Shaping a minibinder against an archaeal ArsR family regulator

The site on this target, an ArsR family transcriptional regulator from Archaea, poses a problem of mixed chemistry. Its largely helical surface sets aromatic and aliphatic side chains among charged ones, and a binder has to cover the former without stranding the latter away from water. All the structures and outcomes here come from computational prediction, judged at the binding interface, and none is measured.

The target sequence is: MVPYDRCFRTLANPLRIRIIELLKKRPMAVGELSKQLNAERSKVSHALKKLKECNFVESERRGKYNIYSLTKSVLNDVKVKGNIFDVIKTHVEKYCKNKRRCRV

The starting minibinder, which cannot be placed on the target with confidence, is: SNSLFKQLIKMIFIIIFSGVDIDSEFLSIAVQMLYSIGQDPEKFEKDLKQAEKIIEEKEKEGKDPKEIELMKEMKNLLIKLFKSEEESAKKNQ

The two are predicted to dock like this:
């Protein structure tokens, strides 16, 4: 498996997933993320560094702040057919061949 | 097995990045479980107990039934992969 496989282990961290969930809504700076997550800035900054190393997030400098957002190429790799439940249904059906017609 | 592993990675990735609200601790544990398969069965079993505890807590709170159903389906797929990999390891002895 390519870099994505190793980098998925980075997602085995609740803070990093919570950061991704917030960044789905809109881009944010570290201070805003720290406030909304009620987490230390250093922990949020470290988590963002790990996510950026794996190309899950990217940053853009705006004045003295770095604004973080989800990387567009990651979103393209996980295109969603209509909505997430349709995607999950498709995967469950393929995976549950032995049980026939697993339904979501 | 490699195909199922890839499908689970894709499913988890889509859930995390597409905006469905699922408990973040559960998703983190699901990723840990996936990478314990074939590597650390004791850690898989420990994480499975924690995942089941989270589902149980959500059920008691009366949270979104669709979230609970999705967590249970993800757990079941992880268990299926885990058992499949254990069987393959025993047959290669």
């Amino acid at each position: 498996m390519v870099p994505y496989d190793r980098c998925f282990r980075t997602l085995a961290n609740p803070l990093r997933i919570r950061i991704i969930e917030l960044l789905k809504k809109r881009p944010m700076a570290v201070g805003e993320l720290s406030k909304q997550l009620n987490a230390e800035r250093s922990k949020v900054s470290h988590a963002l560094k790990k996510l950026k190393e794996c190309n899950f997030v990217e940053s853009e400098r705006r004045g003295k702040y770095n604004i973080y957002s989800l990387t567009k190429s990651v979103l393209n790799d996980v295109k969603v057919k209509g909505n997430i439940f349709d995607v999950i249904k498709t995967h469950v059906e393929k995976y549950c061949k032995n049980k026939r017609r697993c339904r979501v | 097995s490699n195909s199922l592993f890839k499908q689970l990675i894709k499913m988890i990735f889509i859930i995390i990045f597409s905006g469905v609200d699922i408990d973040s601790e559960f998703l983190s544990i699901a990723v840990q479980m996936l990478y314990s398969i074939g590597q650390d069965p004791e850690k898989f079993e420990k994480d499975l107990k924690q995942a089941e505890k989270i589902i149980e807590e959500k059920e008691k709170e009366g949270k979104d039934p669709k979230e609970i159903e999705l967590m249970k389906e993800m757990k079941n797929l992880l268990i299926k992969l885990f058992k499949s990999e254990e069987e393959s390891a025993k047959k290669n002895q």

The first variant is L34F, in binder helix 2, where the leucine has no assignable contacts. Introduced into the binder, it gives a lower predicted affinity and is dropped. The placement remains uncertain, so no contact explains the difference.

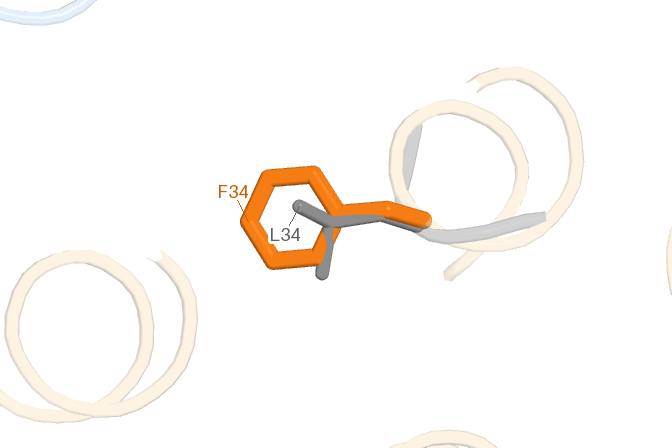
L34F, with the old side chain gray and the new one orange; target residues, blue in close-ups, are too distant to be drawn here. Dashes in these pictures mark polar contacts in a single prediction; the text follows the consensus of the predictions, so the two can differ.

Q7Y/S28A edits helices 1 and 2 of the starting design, again at residues without known partners. Predicted binding shows a gain, and this becomes the best design so far. A defined complex emerges: binder Y7 hydrogen-bonds to the backbone of target I88 and lies against I88, H91 and V92, while binder A28 nestles against target A12, N13 and P14. A larger ring and a small nonpolar side chain could each help, but their contributions cannot be separated.

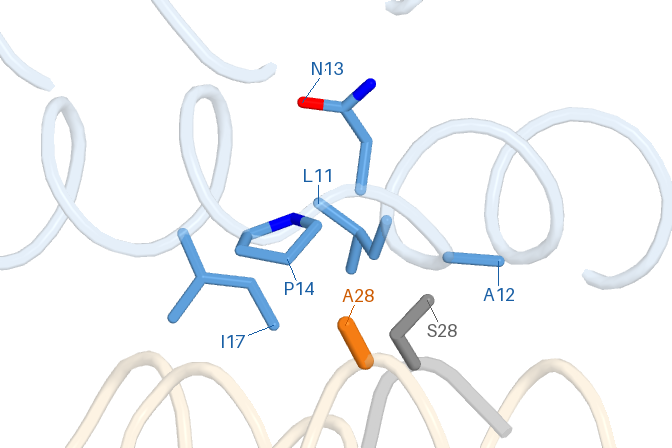
S28A, with target L11, A12, N13, P14 and I17.

S3M/L27Y replaces binder S3, which touches target Y95, and L27, which touches target I17. The pair appears to compromise predicted binding severely and is discarded. No reliable docking remains. Tyrosine may be too bulky or polar beside I17, though the methionine could also be responsible.

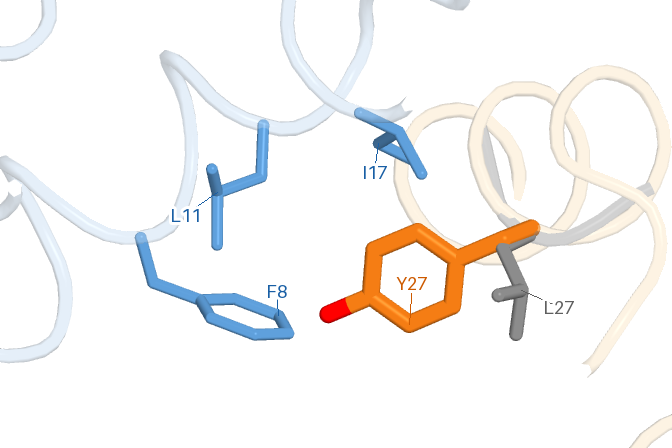
L27Y overlaid on the earlier pose, with target F8, L11 and I17.

L70Q changes a binder helix 4 leucine that rests on target F85. Following this edit, modelled binding is sharply reduced, so leucine stays. The complex becomes uncertain, perhaps because a polar amide weakens either that greasy contact or the binder's own core.

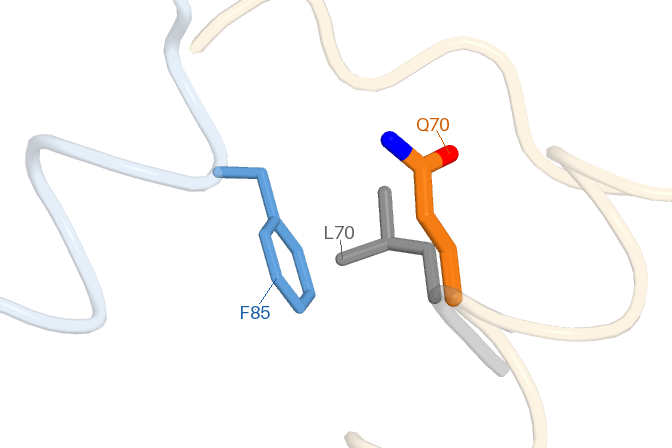
L70Q overlaid on the earlier pose, with target F85.

E73I alters another helix 4 residue that touches target F85. It leaves predicted affinity about the same and is not kept. The isoleucine finds no consistent partner, and binder F13, I14 and L77 lose contact with target V74, V80 and V92, respectively. These contacts seem to matter little here.

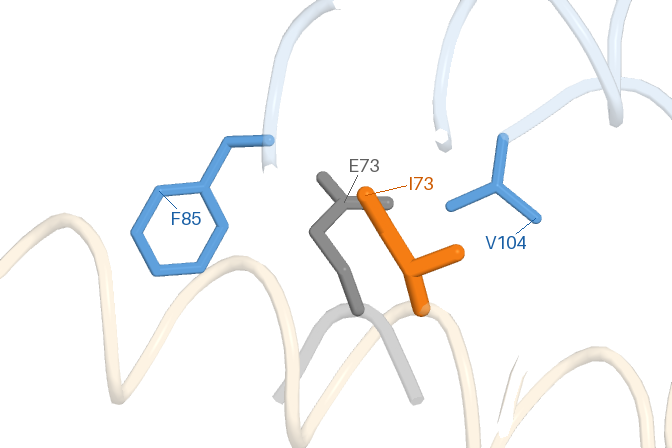
E73I, with target F85 and V104.

I9M replaces a helix 1 isoleucine lying against target Y4 and F8. The computed result is a gain in binding, and the edit is carried forward. Binder M9 meets target D5 and F8, and binder F13 now also reaches target L11. The flexible, unbranched methionine may let this face of the helix settle more closely.

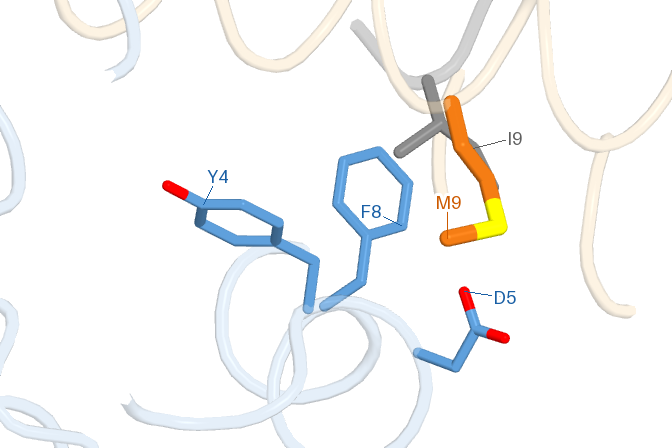
I9M, with target Y4, D5 and F8.

F13L removes a helix 1 ring surrounded by target Y4, F8, L11, F56, V74 and V78. In the prediction it weakens binding, and phenylalanine is retained. Leucine reaches only F8, and a new contact between binder M11 and target H91 does not compensate. The pocket probably needs the ring's breadth and reach.

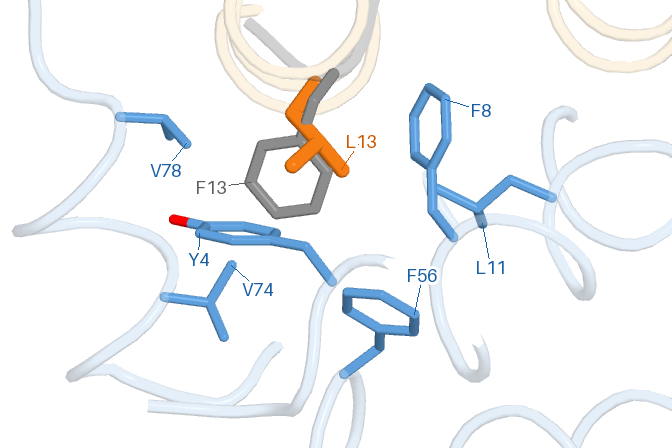
F13L, with target Y4, F8, L11, F56, V74 and V78.

V31E/L70F changes the helix 2 valine that contacts target F8, L11 and A12, along with the helix 4 leucine on target F85. Following these edits, predicted binding falls steeply, and neither is kept. The binder has no dependable placement. Burying a carboxylate in a nonpolar patch is a likely cost, although the added ring may contribute.

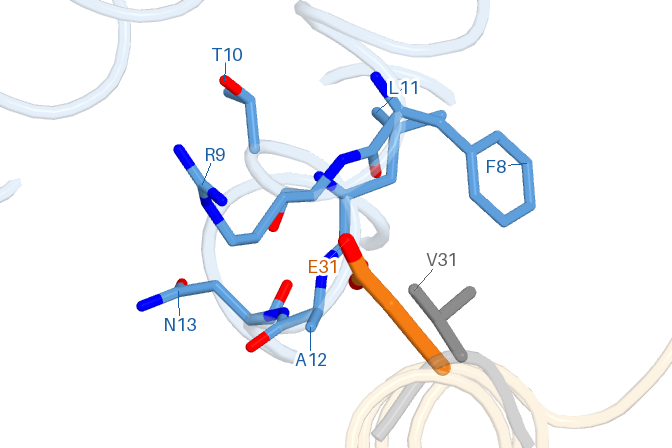
V31E overlaid on the earlier pose, with target residues F8 through N13.

L4F enlarges a helix 1 residue that only grazes target R101. It gives a much poorer predicted affinity and is set aside. The docking becomes uncertain, which so marginal a contact does not explain.

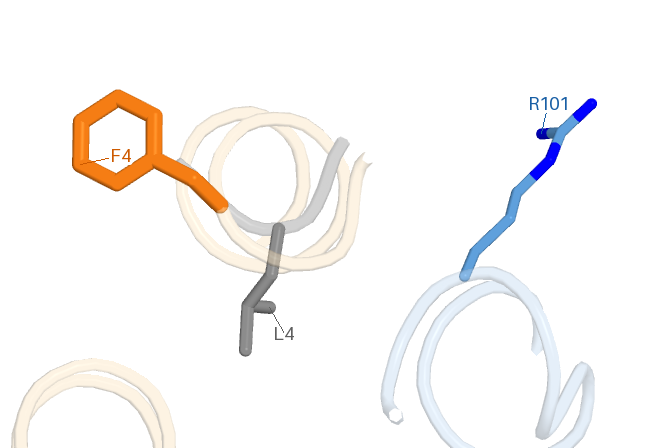
L4F overlaid on the earlier pose, with target R101.

A28I replaces the helix 2 alanine seated against target A12, N13 and P14. Modelled binding shows a large loss relative to the best design so far, and alanine stays. No convincing complex forms. Where a methyl group fits against this turn of the target, a branched side chain probably holds the helix away.

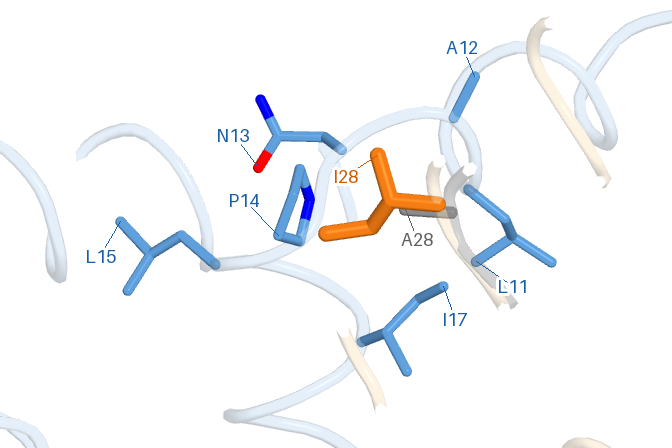
A28I overlaid on the earlier pose, with target L11 through L15 and I17.

I16E/Q32I edits helices 1 and 2. Binder I16 lies against target L11, I17 and I20, with its backbone hydrogen-bonded to target K24, while binder Q32 touches target A12. The pair is predicted to compromise binding badly and is dropped. The binder loses its defined position. I suspect the charge introduced among aliphatic side chains, but neither edit is tested alone.

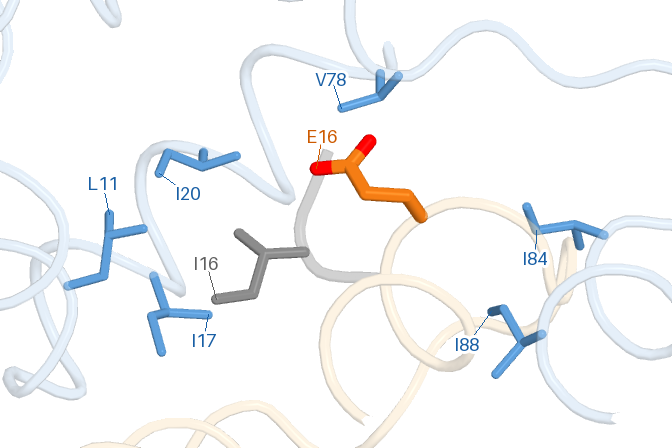
I16E overlaid on the earlier pose, with target L11, I17, I20, V78, I84 and I88.

V31I adds one carbon to the helix 2 side chain facing target F8, L11 and A12. Following this edit, predicted binding is enhanced, making it the best design so far. Binder I31 keeps the same partners as the pose shifts, and binder F13 loses target Y4. The extra carbon plausibly fills the patch better while preserving valine's branching next to the backbone.

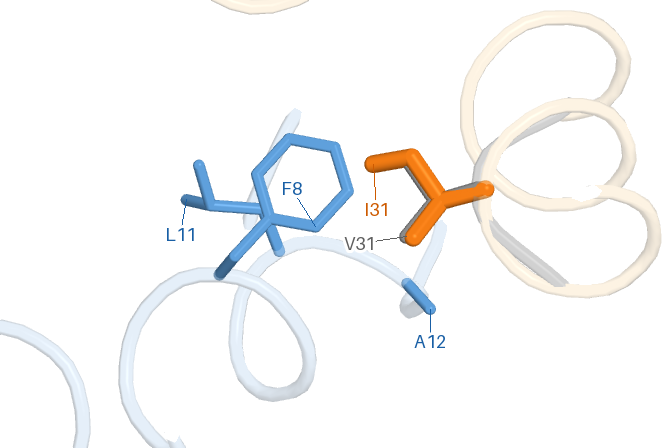
V31I, with the old binder overlaid on the new pose beside target F8, L11 and A12.

I22W replaces a binder loop residue that just brushes target E21. Introduced into the binder, it greatly lowers expected affinity and is discarded. The complex is no longer well defined. The indole may disturb the loop, but the contacts offer no clear reason.

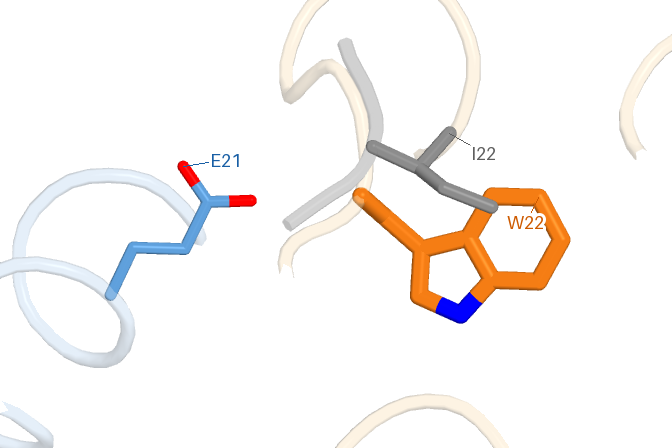
I22W overlaid on the earlier pose, with target E21.

I31L moves the branch point of the binder side chain on target F8, L11 and A12. The result is a large loss in computed binding, so isoleucine stays. The pose shifts and leucine holds only L11 and A12. Binder I12 also loses target F8 and binder S24 loses target R18, although binder Q32 gains a hydrogen bond to the target A12 backbone. Since the two side chains are isomers, shape is the likely explanation.

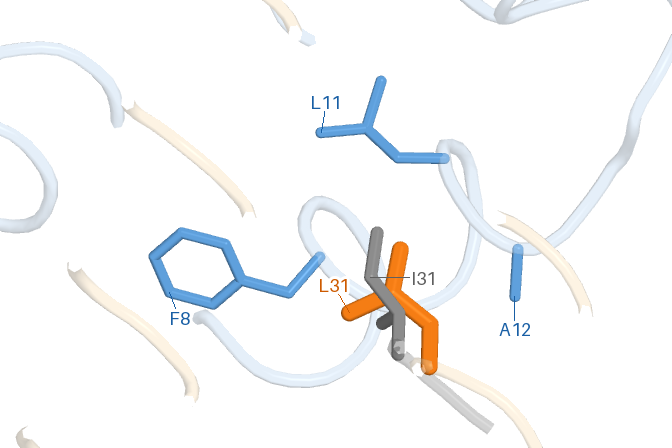
I31L, with target F8, L11 and A12.

V20E puts an acid in the binder loop, where valine has no consistent target partner. It appears to boost predicted binding and is carried forward. Binder E20 only skims target K24. Attraction to the lysine or better solvation of the loop could account for the gain, but E20 shows no salt bridge.

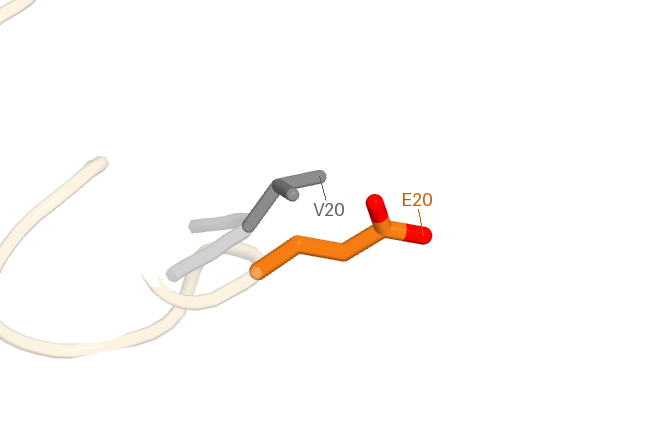
V20E, with no target residue near enough to be drawn.

S24P/I31T changes two helix 2 residues: S24 contacts target P14, I17 and R18, and I31 contacts target F8, L11 and A12. Following these edits, modelled binding is much reduced, and both are dropped. The proline loses P14, the threonine loses L11, and binder D21 leaves target E21. Proline may distort the local backbone, while threonine offers less nonpolar surface; either could dominate.

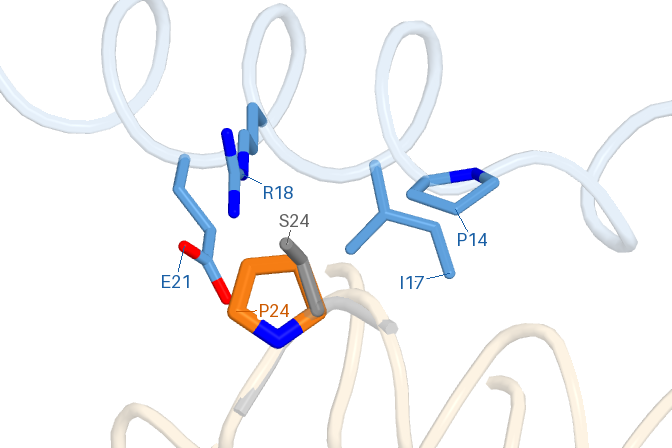
S24P, with the old binder overlaid on the new pose beside target P14, I17, R18 and E21.

S24F changes only that serine beside target P14, I17 and R18. It gives a far weaker predicted affinity, and serine stays. The ring touches the same residues, so the contacts alone do not explain the loss. A small polar group may simply suit this partly charged edge better.

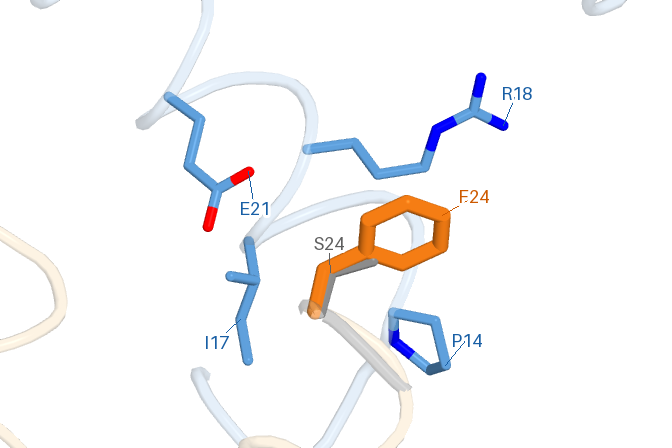
S24F, with the old binder overlaid on the new pose beside target P14, I17, R18 and E21.

F5I replaces a helix 1 ring with no persistent target contact. Predicted binding is roughly level with the best design so far, and the edit is not adopted. Isoleucine likewise finds no partner, and binder I14 loses target V78 at little apparent cost. Position 5 seems to lie outside the working interface.

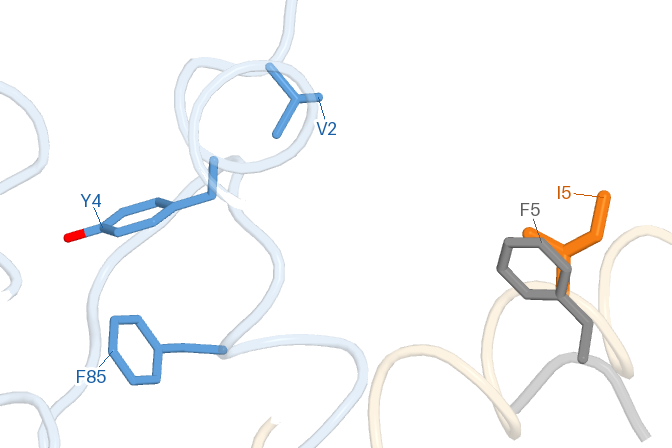
F5I, with target V2, Y4 and F85.

The best design overall carries Q7Y/I9M/V20E/S28A/V31I. It has a confidently modelled interface and is predicted to bind far better than the start. Its sequence is: SNSLFKYLMKMIFIIIFSGEDIDSEFLAIAIQMLYSIGQDPEKFEKDLKQAEKIIEEKEKEGKDPKEIELMKEMKNLLIKLFKSEEESAKKNQ

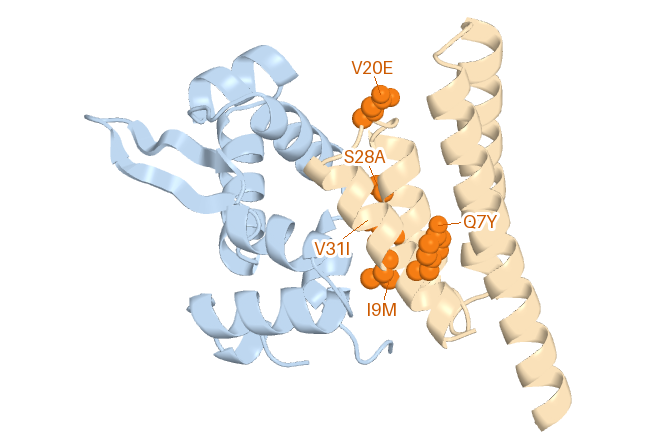
The final complex, with the target pale blue, the binder pale orange and side chains that differ from the start as orange spheres.

The predictions favor a closely fitted nonpolar face, built from binder helices 1 and 2, over target F8 and L11. That means a flexible methionine at binder position 9, an aromatic ring at 13 and isoleucine at 31, where valine does less well and leucine much worse. Binder I12, I16, F17 and L27 extend this face, with F17 reaching target L11, I20, F56 and L70, though none is tested alone. Small side chains are favored near target P14: serine at binder 24 and alanine at 28. Binder Y7 arrives together with A28, but its early contacts are absent from the final interface, so its value is unresolved.

Polar groups belong at the rim. Target K24 hydrogen-bonds to the backbones of binder I15, I16 and G19 and forms a salt bridge with binder D21, and glutamate is favored over valine at neighbouring position 20. Binder Y35 lies against target F8 and R9 and hydrogen-bonds to the backbone of target D5. The predictions disfavor added bulk at binder positions 4, 22, 24 and 28, loss of the ring at 13, and glutamine in place of leucine at 70. On the less certain evidence of paired edits, they also argue against burying an acid at 16 or 31.